# Fitting a nanobody to an EthD domain-containing protein

The site on this EthD domain-containing protein from Leotiomycetes posed a problem of mixed chemistry. Its helices, strands and loops placed nonpolar side chains beside amides and carboxylates, so a binder had to cover greasy surface without stranding polar groups. The binder was a 125-residue nanobody. All structures and outcomes came from computation, and none was measured.

Target sequence: MPALITLLYPAVEFDLDYYLNSHMKLVQEKWGKSGLRSWSVTKLDPSSGNIAQCSLVWDSVEAFQNAVTSEVGASVMADIANYTKGKPSTIVGEIVGTS

Starting nanobody: QVQLVESGGGSVQAGGSLRLSCVASGDTDNIFYMGWFRQAPGKEREGVAALITLLNFPYYADSVKGRFTVSLDNAKNTVYLQMNSLKPEDTALYYCAARIVRPGRRRTGYLPTYWGQGTQVTVSA

Here is the predicted structure of the unmutated complex.
């Protein structure tokens, strides 16, 4: 089952330019052949308490799990500190319908 | 530097339960991963269960899903592995592992994995 991973970044110190131009390029480089299908980044109205959302579509929840625990994934995890001081909220689900 | 100390191993009959503990000390503020690996005689070490702490996301190997649960007590810097419905094939030396990220803007490409000494789990038929 394809999976949707949603990351919500709190409205504290968040470098959107770095995120798009550096971090997400690293994500695509490291995980693009490991089951990551697509991603999108949404700028949010900060009144919600969050400033950015990343949506990642993966081949499965298992593919995401394997990627984040791998040695290859360590560099992606290490890069988080370069764009935010906040911890994202992570929501994981299976995609059960599309248009 | 991070030090990891496992406890809770032992011998149990098939179908039994054990709870492993791993206490982290030292530079623990930047741990992004804490988890459990195991190695049976003559086999390669394999990942069992982990918590990706920066994402608050658990991982389980297929062989243990539904039987094992990983959890974290942040106040004690302790990760637990609750092992239920144990089988003889779960017999192994169980290691706690942790990875850290460095705060700030510098990329650290070579983040060491810190390992505990291991704790033996033996499941008899």
């Amino acid at each position: 089952m394809p999976a949707l991973i949603t990351l919500l970044y709190p409205a504290v110190e968040f470098d959107l330019d770095y995120y798009l131009n550096s971090h997400m390029k690293l994500v695509q480089e490291k995980w693009g052949k490991s089951g990551l299908r697509s991603w999108s980044v949404t700028k949010l109205d900060p009144s919600s308490g969050n400033i950015a959302q990343c949506s990642l579509v993966w081949d499965s929840v298992e593919a995401f799990q394997n990627a984040v625990t791998s040695e290859v994934g360590a560099s992606v995890m290490a890069d988080i500190a370069n764009y935010t001081k906040g911890k994202p909220s992570t929501i994981v689900g299976e995609i059960v319908g599309t248009s | 530097q991070v030090q990891l100390v496992e406890s809770g191993g032992g011998s149990v009959q098939a179908g039994g339960s054990l709870r492993l503990s791993c206490v982290a000390s030292g530079d623990t503020d930047n741990i992004f991963y804490m988890g459990w690996f195991r190695q049976a005689p003559g086999k390669e070490r394999e990942g069992v269960a982990a918590l990706i702490t920066l994402l608050n996301f658990p991982y389980y190997a297929d062989s243990v899903k539904g039987r094992f649960t990983v959890s974290l007590d942040n106040a004690k810097n302790t990760v637990y592995l609750q092992m239920n419905s144990l089988k003889p094939e779960d017999t192994a030396l169980y290691y706690c592992a942790a990875r850290i990220v460095r705060p700030g803007r510098r990329r650290t490409g070579y983040l060491p994995t810190y390992w505990g000494q291991g704790t033996q789990v033996t499941v008899s038929a």

Residues are numbered sequentially along each chain, without an antibody numbering scheme. Mutations always belong to the nanobody, and the partners they touch to the target.

At the outset, nanobody CDR1 met target Thr69, Ala74 and Met77, CDR2 spread from target Phe64 to Val92, and CDR3 reached target Ser70, Glu71 and Ala78. Each mutant was built on the running best and compared with it.

## F57Y/L111R

Phe57 in CDR2 lay against target Phe64, Gln65 and Val92, while Leu111 in CDR3 grazed Ala78. Predicted binding was stronger, and both mutations were carried forward. Tyr57 kept the ring's contacts and added a hydrogen bond to Gln65, and Arg111 settled against Ala74. A hydroxylated ring plausibly suited this partly polar patch, although neither mutation was tested alone.

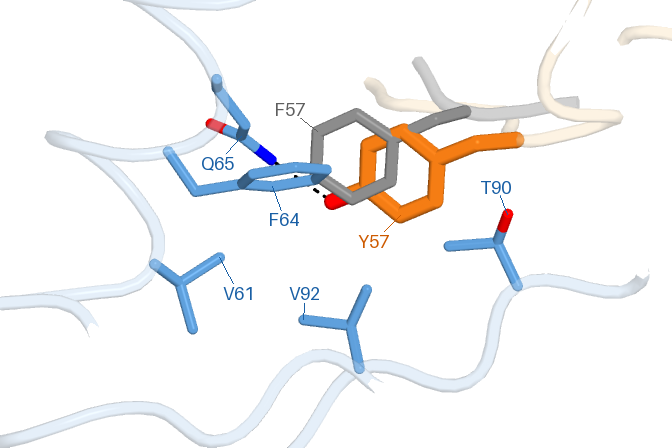
F57Y beside target Phe64, Gln65 and Val92, with the old side chain gray, the new one orange and target residues blue. Each close-up shows one of several predicted models, with close polar atoms joined by dashes; the description keeps to bonds found in a majority of the models.

## Y57F/R106L

This pair removed the hydroxyl that bonded to target Gln65 and replaced Arg106 in CDR3, which brushed Leu26 and Ser75. The mutant was expected to be a weaker binder. It could not be placed reliably, so the lost hydrogen bond was only a possible cause.

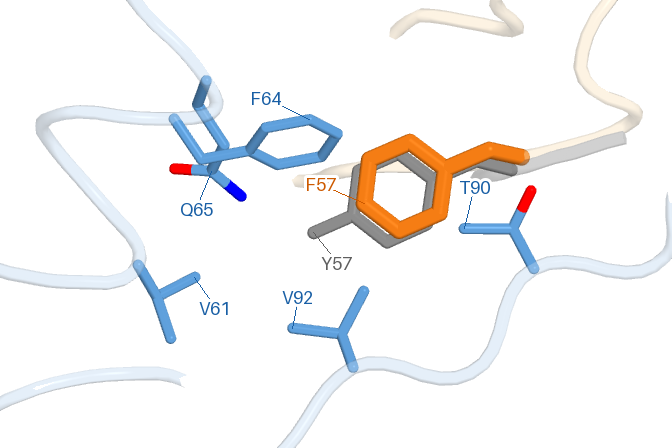
Y57F with target Phe64, Gln65 and Val92.

## L55I/Y57F

Leu55 in CDR2 touched target Met77 and made a backbone hydrogen bond to Thr90; Tyr57 again gave up its Gln65-binding hydroxyl. A predicted loss followed. Ile55 kept its predecessor's contacts and reached Leu7 and Pro88, and Arg111 gained a salt bridge to Glu71. However, Phe57 could not hydrogen-bond to Gln65, and Leu54 left Ile80. These losses may have outweighed the additions.

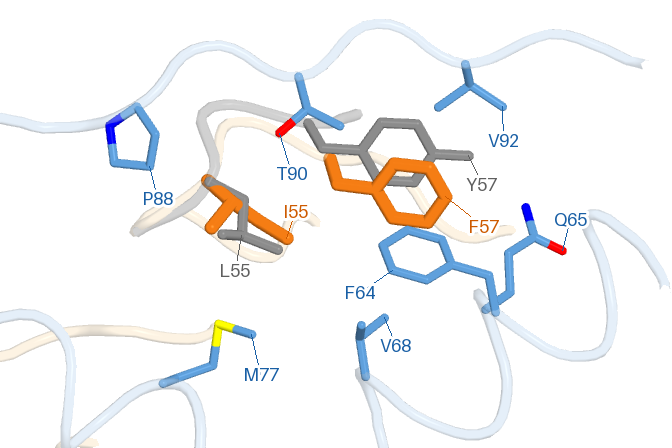
L55I/Y57F among target Phe64, Gln65, Met77, Pro88 and Thr90.

## L54A/Y57F

Leu54 in CDR2, which covered target Met77 and Ile80, was shortened, and Tyr57 lost the group that bonded to Gln65. Binding was predicted to be weaker. No dependable pose emerged, but alanine would probably cover less of that nonpolar pair.

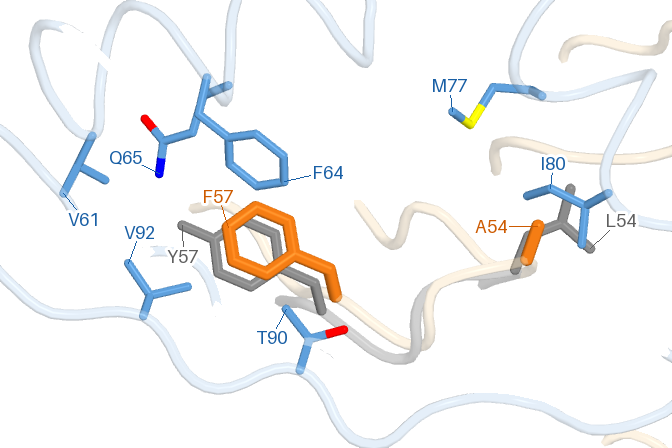
L54A/Y57F near target Phe64, Gln65, Met77 and Ile80.

## Y57N/T108Y

An amide replaced the Tyr57 ring that rested on target Phe64, Gln65 and Val92, and tyrosine replaced Thr108 in CDR3, which skimmed Lys30. The predicted loss was large, and the binding geometry uncertain. Asparagine can hydrogen-bond, but presumably lacked the ring's reach and surface.

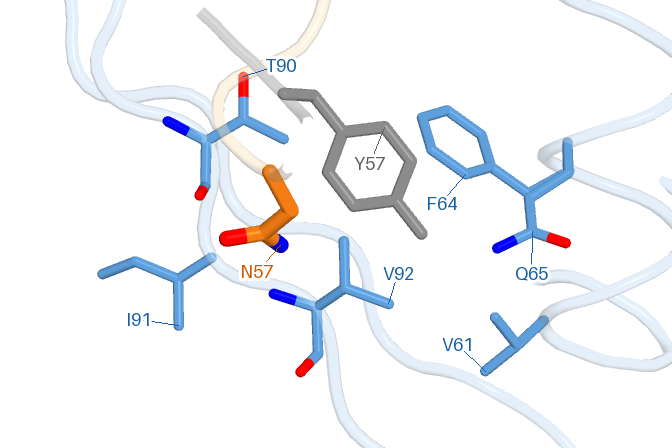
Y57N laid onto the earlier design's pose, with target Phe64, Gln65 and Val92.

## Y33L/Y57V/R106N

Tyr33 in CDR1 leaned on target Thr69, Tyr57 occupied the patch around Gln65, and Arg106 lightly met Leu26 and Ser75. Replacing all three weakened predicted binding. With no trustworthy pose, the cause stayed open, though valine offered neither a ring nor a hydroxyl at position 57.

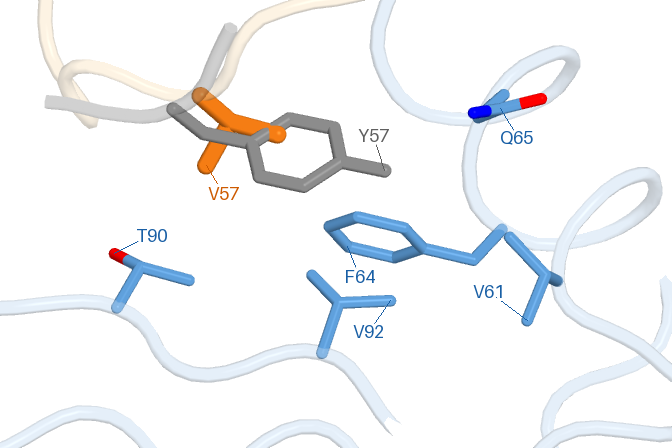
Y57V beside target Phe64, Gln65 and Val92.

## V101I/G109P

Both positions lay in CDR3, where Val101 contacted target Met77 and Ala78, and Gly109 just reached Glu71. The mutant was expected to be a much stronger binder and became the running best.

Ile101 lay across Ala74 and Ala78, neighbors on one helical face whose small side chains leave room for a nonpolar partner. Pro109 made no lasting contact. Elsewhere, Arg106 engaged target Asp79 and Tyr110 met Glu71, while Tyr59 left Thr69. Proline may have stiffened the loop as isoleucine improved its fit, but their contributions could not be separated.

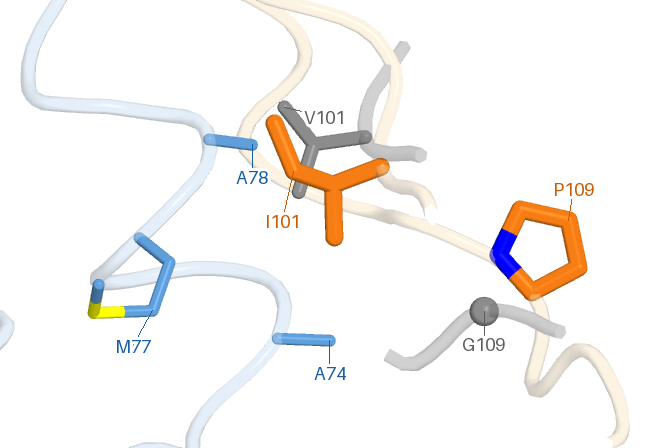
V101I/G109P with target Ala74, Met77 and Ala78.

## L54T/I101H/R106K

Leu54 covered target Met77 and Ile80, and Ile101 covered Ala74 and Ala78. Arg106 now lay against Leu26, hydrogen-bonded to the Ser22 backbone and formed a salt bridge with Asp79. Predicted binding fell sharply.

His101 still touched both alanines, but Thr54 made only glancing contacts and Lys106 held none steadily. Nanobody Gly104 also lost its hydrogen bonds to Ala78 and Asn82. Positive charge alone seemed insufficient at position 106, perhaps because lysine lacks arginine's broad array of donors, though the other mutations could also have loosened the loop.

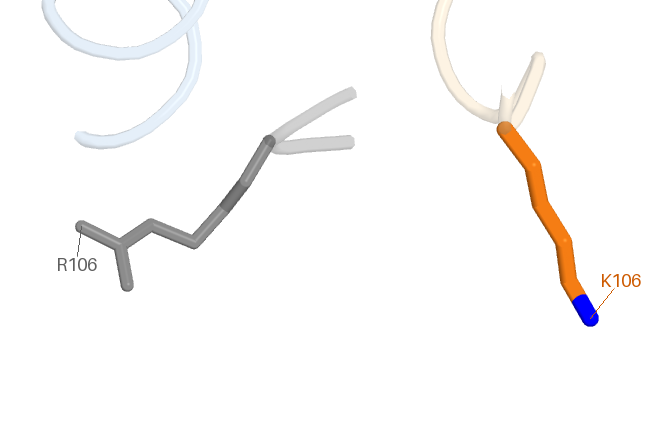
R106K, with the old binder laid onto the new pose and no target residue close enough to draw.

## Y33F/R99K

Tyr33 rested against target Thr69, which Arg99 in CDR3 only grazed. These conservative mutations brought a large predicted loss. Phe33 and Lys99 touched Thr69 much as before, so the contacts did not explain it.

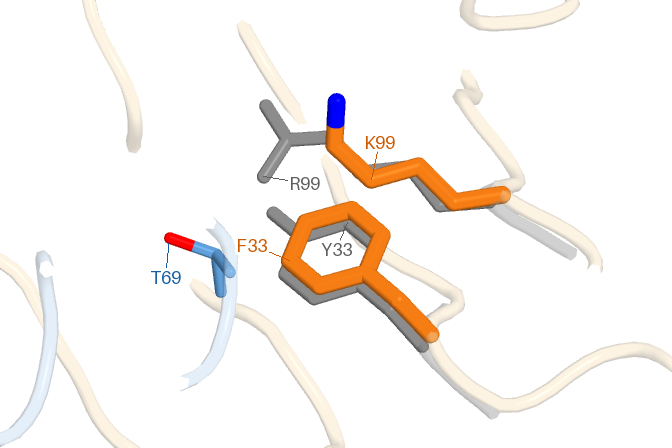
Y33F/R99K around target Thr69.

## Y57H/R106E

Tyr57 bonded to target Gln65 and contacted Phe64, Thr90 and Val92, while Arg106 joined Ser22, Leu26 and Asp79. The mutant was expected to bind far more weakly. Its pose was unresolved, but glutamate would likely be repelled by Asp79, and histidine's shorter ring might not span the tyrosine's patch.

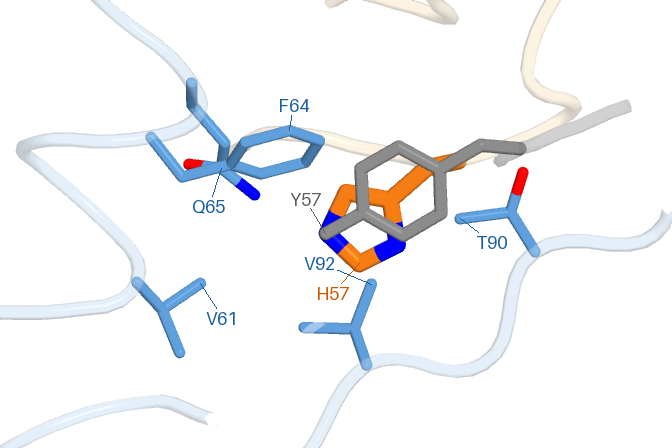
Y57H with target Phe64, Gln65, Thr90 and Val92.

## R99K/R111Q

Arg99 brushed target Thr69, and Arg111 by now had no persistent partner. The outcome was a predicted loss. Lys99 remained marginal, while Gln111 and Pro109 both reached Ala74, the proline also meeting Ser75 and Ala78. Meanwhile Gly104 lost its bond to Asn82, and Arg106 left Ser22 and Leu26. The loop appeared to have traded these anchors for less useful contacts.

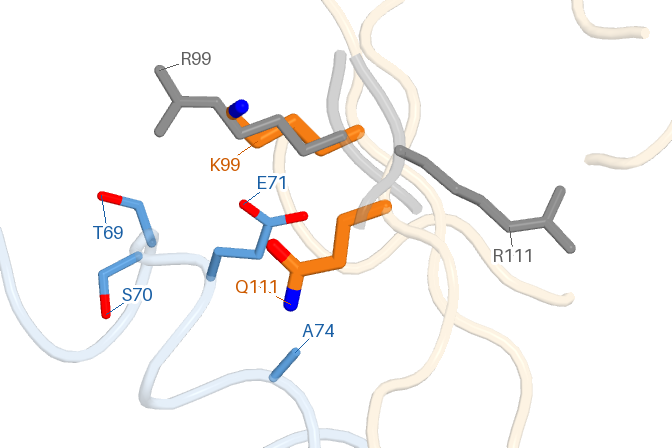
R99K/R111Q near target Thr69, Ser70, Glu71 and Ala74.

## P58S/R99K/I100V

Neither Pro58 in CDR2 nor Ile100 in CDR3 touched the target consistently, and Arg99 only skimmed Thr69. This combination gave a predicted gain, and all three mutations were kept. Lys99 now sat against Thr69, while Ser58 and Val100 remained without partners. Because R99K had also appeared in two mutants with predicted losses, the other mutations may have helped indirectly, through loop shape.

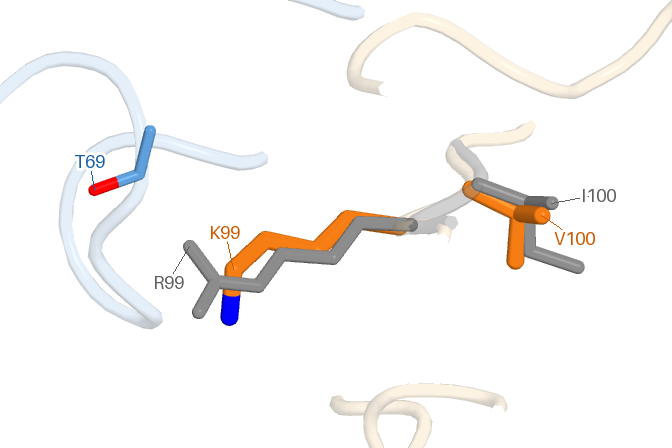
R99K/I100V with target Thr69.

## M34L/I52V

Met34 in CDR1 had no stable target contact, whereas Ile52 in CDR2 touched Val68. Predicted binding was essentially unchanged, and the running best stood. Leu34 found no partner, and Val52 only brushed Val68, Thr69 and Met77. Lys99 exchanged its nonpolar contact with Thr69 for a hydrogen bond to that residue's backbone, possibly offsetting the looser fit.

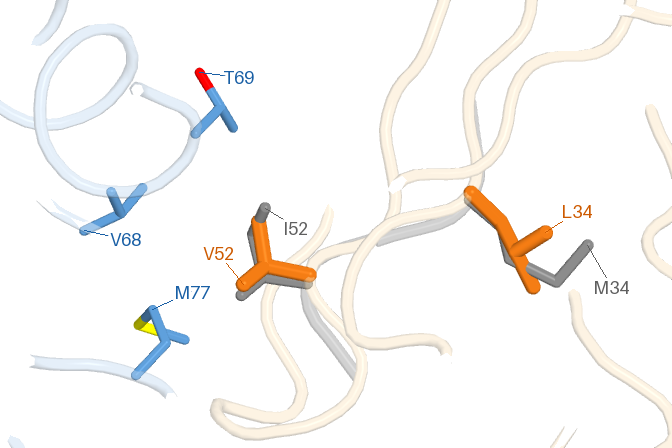
M34L/I52V near target Val68, Thr69 and Met77.

## L55I/Y59G/G104L

Leu55 contacted target Val68 and Met77 and bonded to Thr90, Tyr59 in CDR2 lay against Gln65, and the Gly104 backbone in CDR3 bonded to Ala78 and Asn82. A much weaker binder was predicted. No pose was credible, but removing one ring and crowding a close backbone approach could both have been costly.

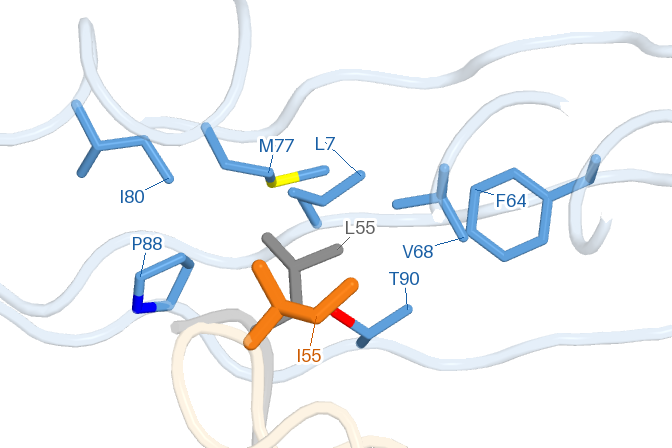
L55I among target Leu7, Val68, Met77, Pro88 and Thr90.

## I52V/R102V/G104D

Ile52 touched target Val68, Arg102 in CDR3 grazed Ala78, and Gly104 hydrogen-bonded to Ala78 and Asn82. Predicted binding was weaker. The pose shifted, leaving Val52 loosely engaged and Val102 and Asp104 without steady contacts. Ile101 left Ala74, and Arg106 left Ser22 and Leu26. Since I52V had been tolerated alongside M34L, suspicion fell on CDR3, where a side chain at position 104 may have hindered the backbone's approach.

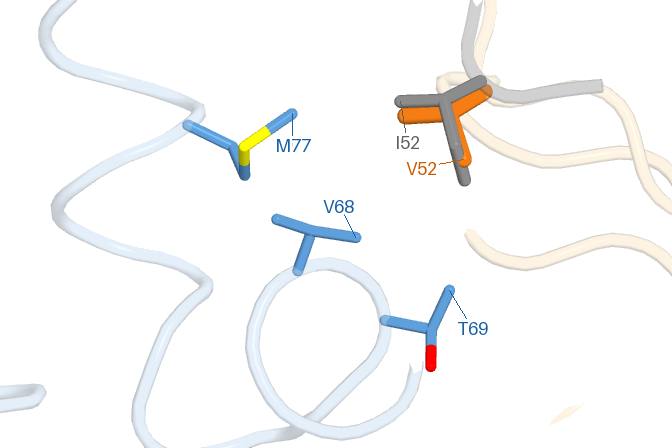
I52V with target Val68, Thr69 and Met77.

## T53G/Y57S

Thr53 in CDR2 made a backbone hydrogen bond to target Lys87, and Tyr57 bonded to Gln65 while covering Phe64, Thr90 and Val92. The result was a steep predicted loss, with no reliable placement. Serine's hydroxyl was probably too close to the main chain to substitute for tyrosine's, and glycine may have loosened the loop.

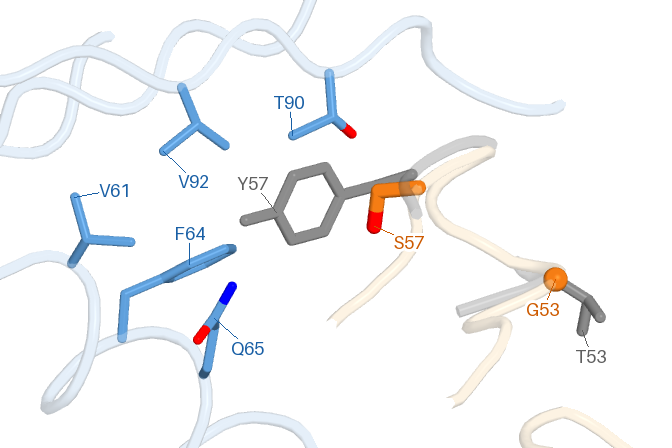
T53G/Y57S near target Phe64, Gln65, Thr90 and Val92.

## L55V/R106Q

Leu55 contacted target Val68, Met77 and Thr90, and Arg106 held Ser22, Leu26 and Asp79. Binding was expected to be far weaker. Val55 kept Met77 and the backbone bond to Thr90 but exchanged Val68 for Pro88, and neutral Gln106 found no steady partner. Leu54 also left Ile80, and Gly104 lost its bond to Ala78. Both loops seemed to have lost some grip.

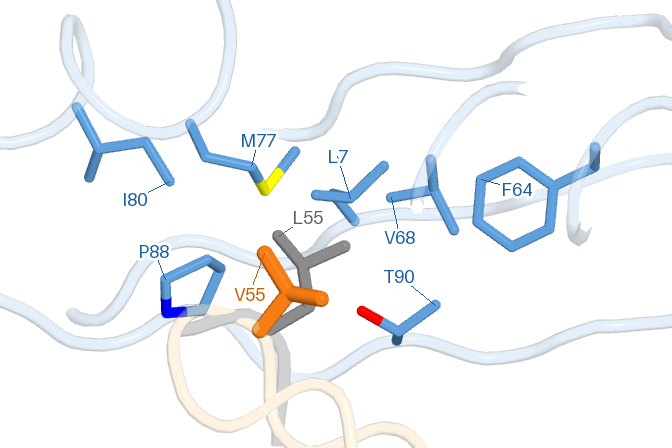
L55V beside target Val68, Met77, Pro88 and Thr90.

## What the target asked of a binder

The best design overall carried F57Y/P58S/R99K/I100V/V101I/G109P/L111R. It was expected to be a much stronger binder than the starting nanobody, and its interface was modelled with confidence.

Final nanobody: QVQLVESGGGSVQAGGSLRLSCVASGDTDNIFYMGWFRQAPGKEREGVAALITLLNYSYYADSVKGRFTVSLDNAKNTVYLQMNSLKPEDTALYYCAAKVIRPGRRRTPYRPTYWGQGTQVTVSA

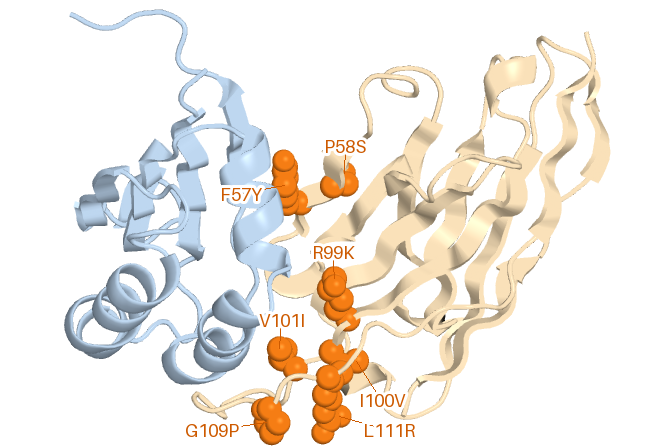
The final complex, with the target pale blue, the nanobody pale orange and side chains that differ from the start as orange spheres.

Mutations always came in groups, so these preferences are inferences. In CDR2, the predictions favored tyrosine at position 57, its ring covering target Phe64, Thr90 and Val92 and its hydroxyl available to Gln65. They favored leucines at 54 and 55 over the nonpolar surface of Val68, Met77 and Ile80. Nanobody Phe32, Tyr33, Ile52 and Tyr59 supplied surrounding contacts, and Thr53 a backbone bond to target Lys87.

In CDR3, the predictions favored isoleucine at 101 against target Ala74 and Ala78, together with proline at 109. They also favored glycine at 104 for backbone bonds to Ala78 and Asn82, and arginine at 106 to engage Ser22, Leu26 and Asp79 at once. Lysine at 99 suited only one of the combinations tried.

The changes to avoid, by these predictions, were replacing Tyr57, shortening or β-branching the two leucines, adding a side chain at 104, and exchanging Arg106, even for lysine. New contacts elsewhere did not make up for disturbing these anchors.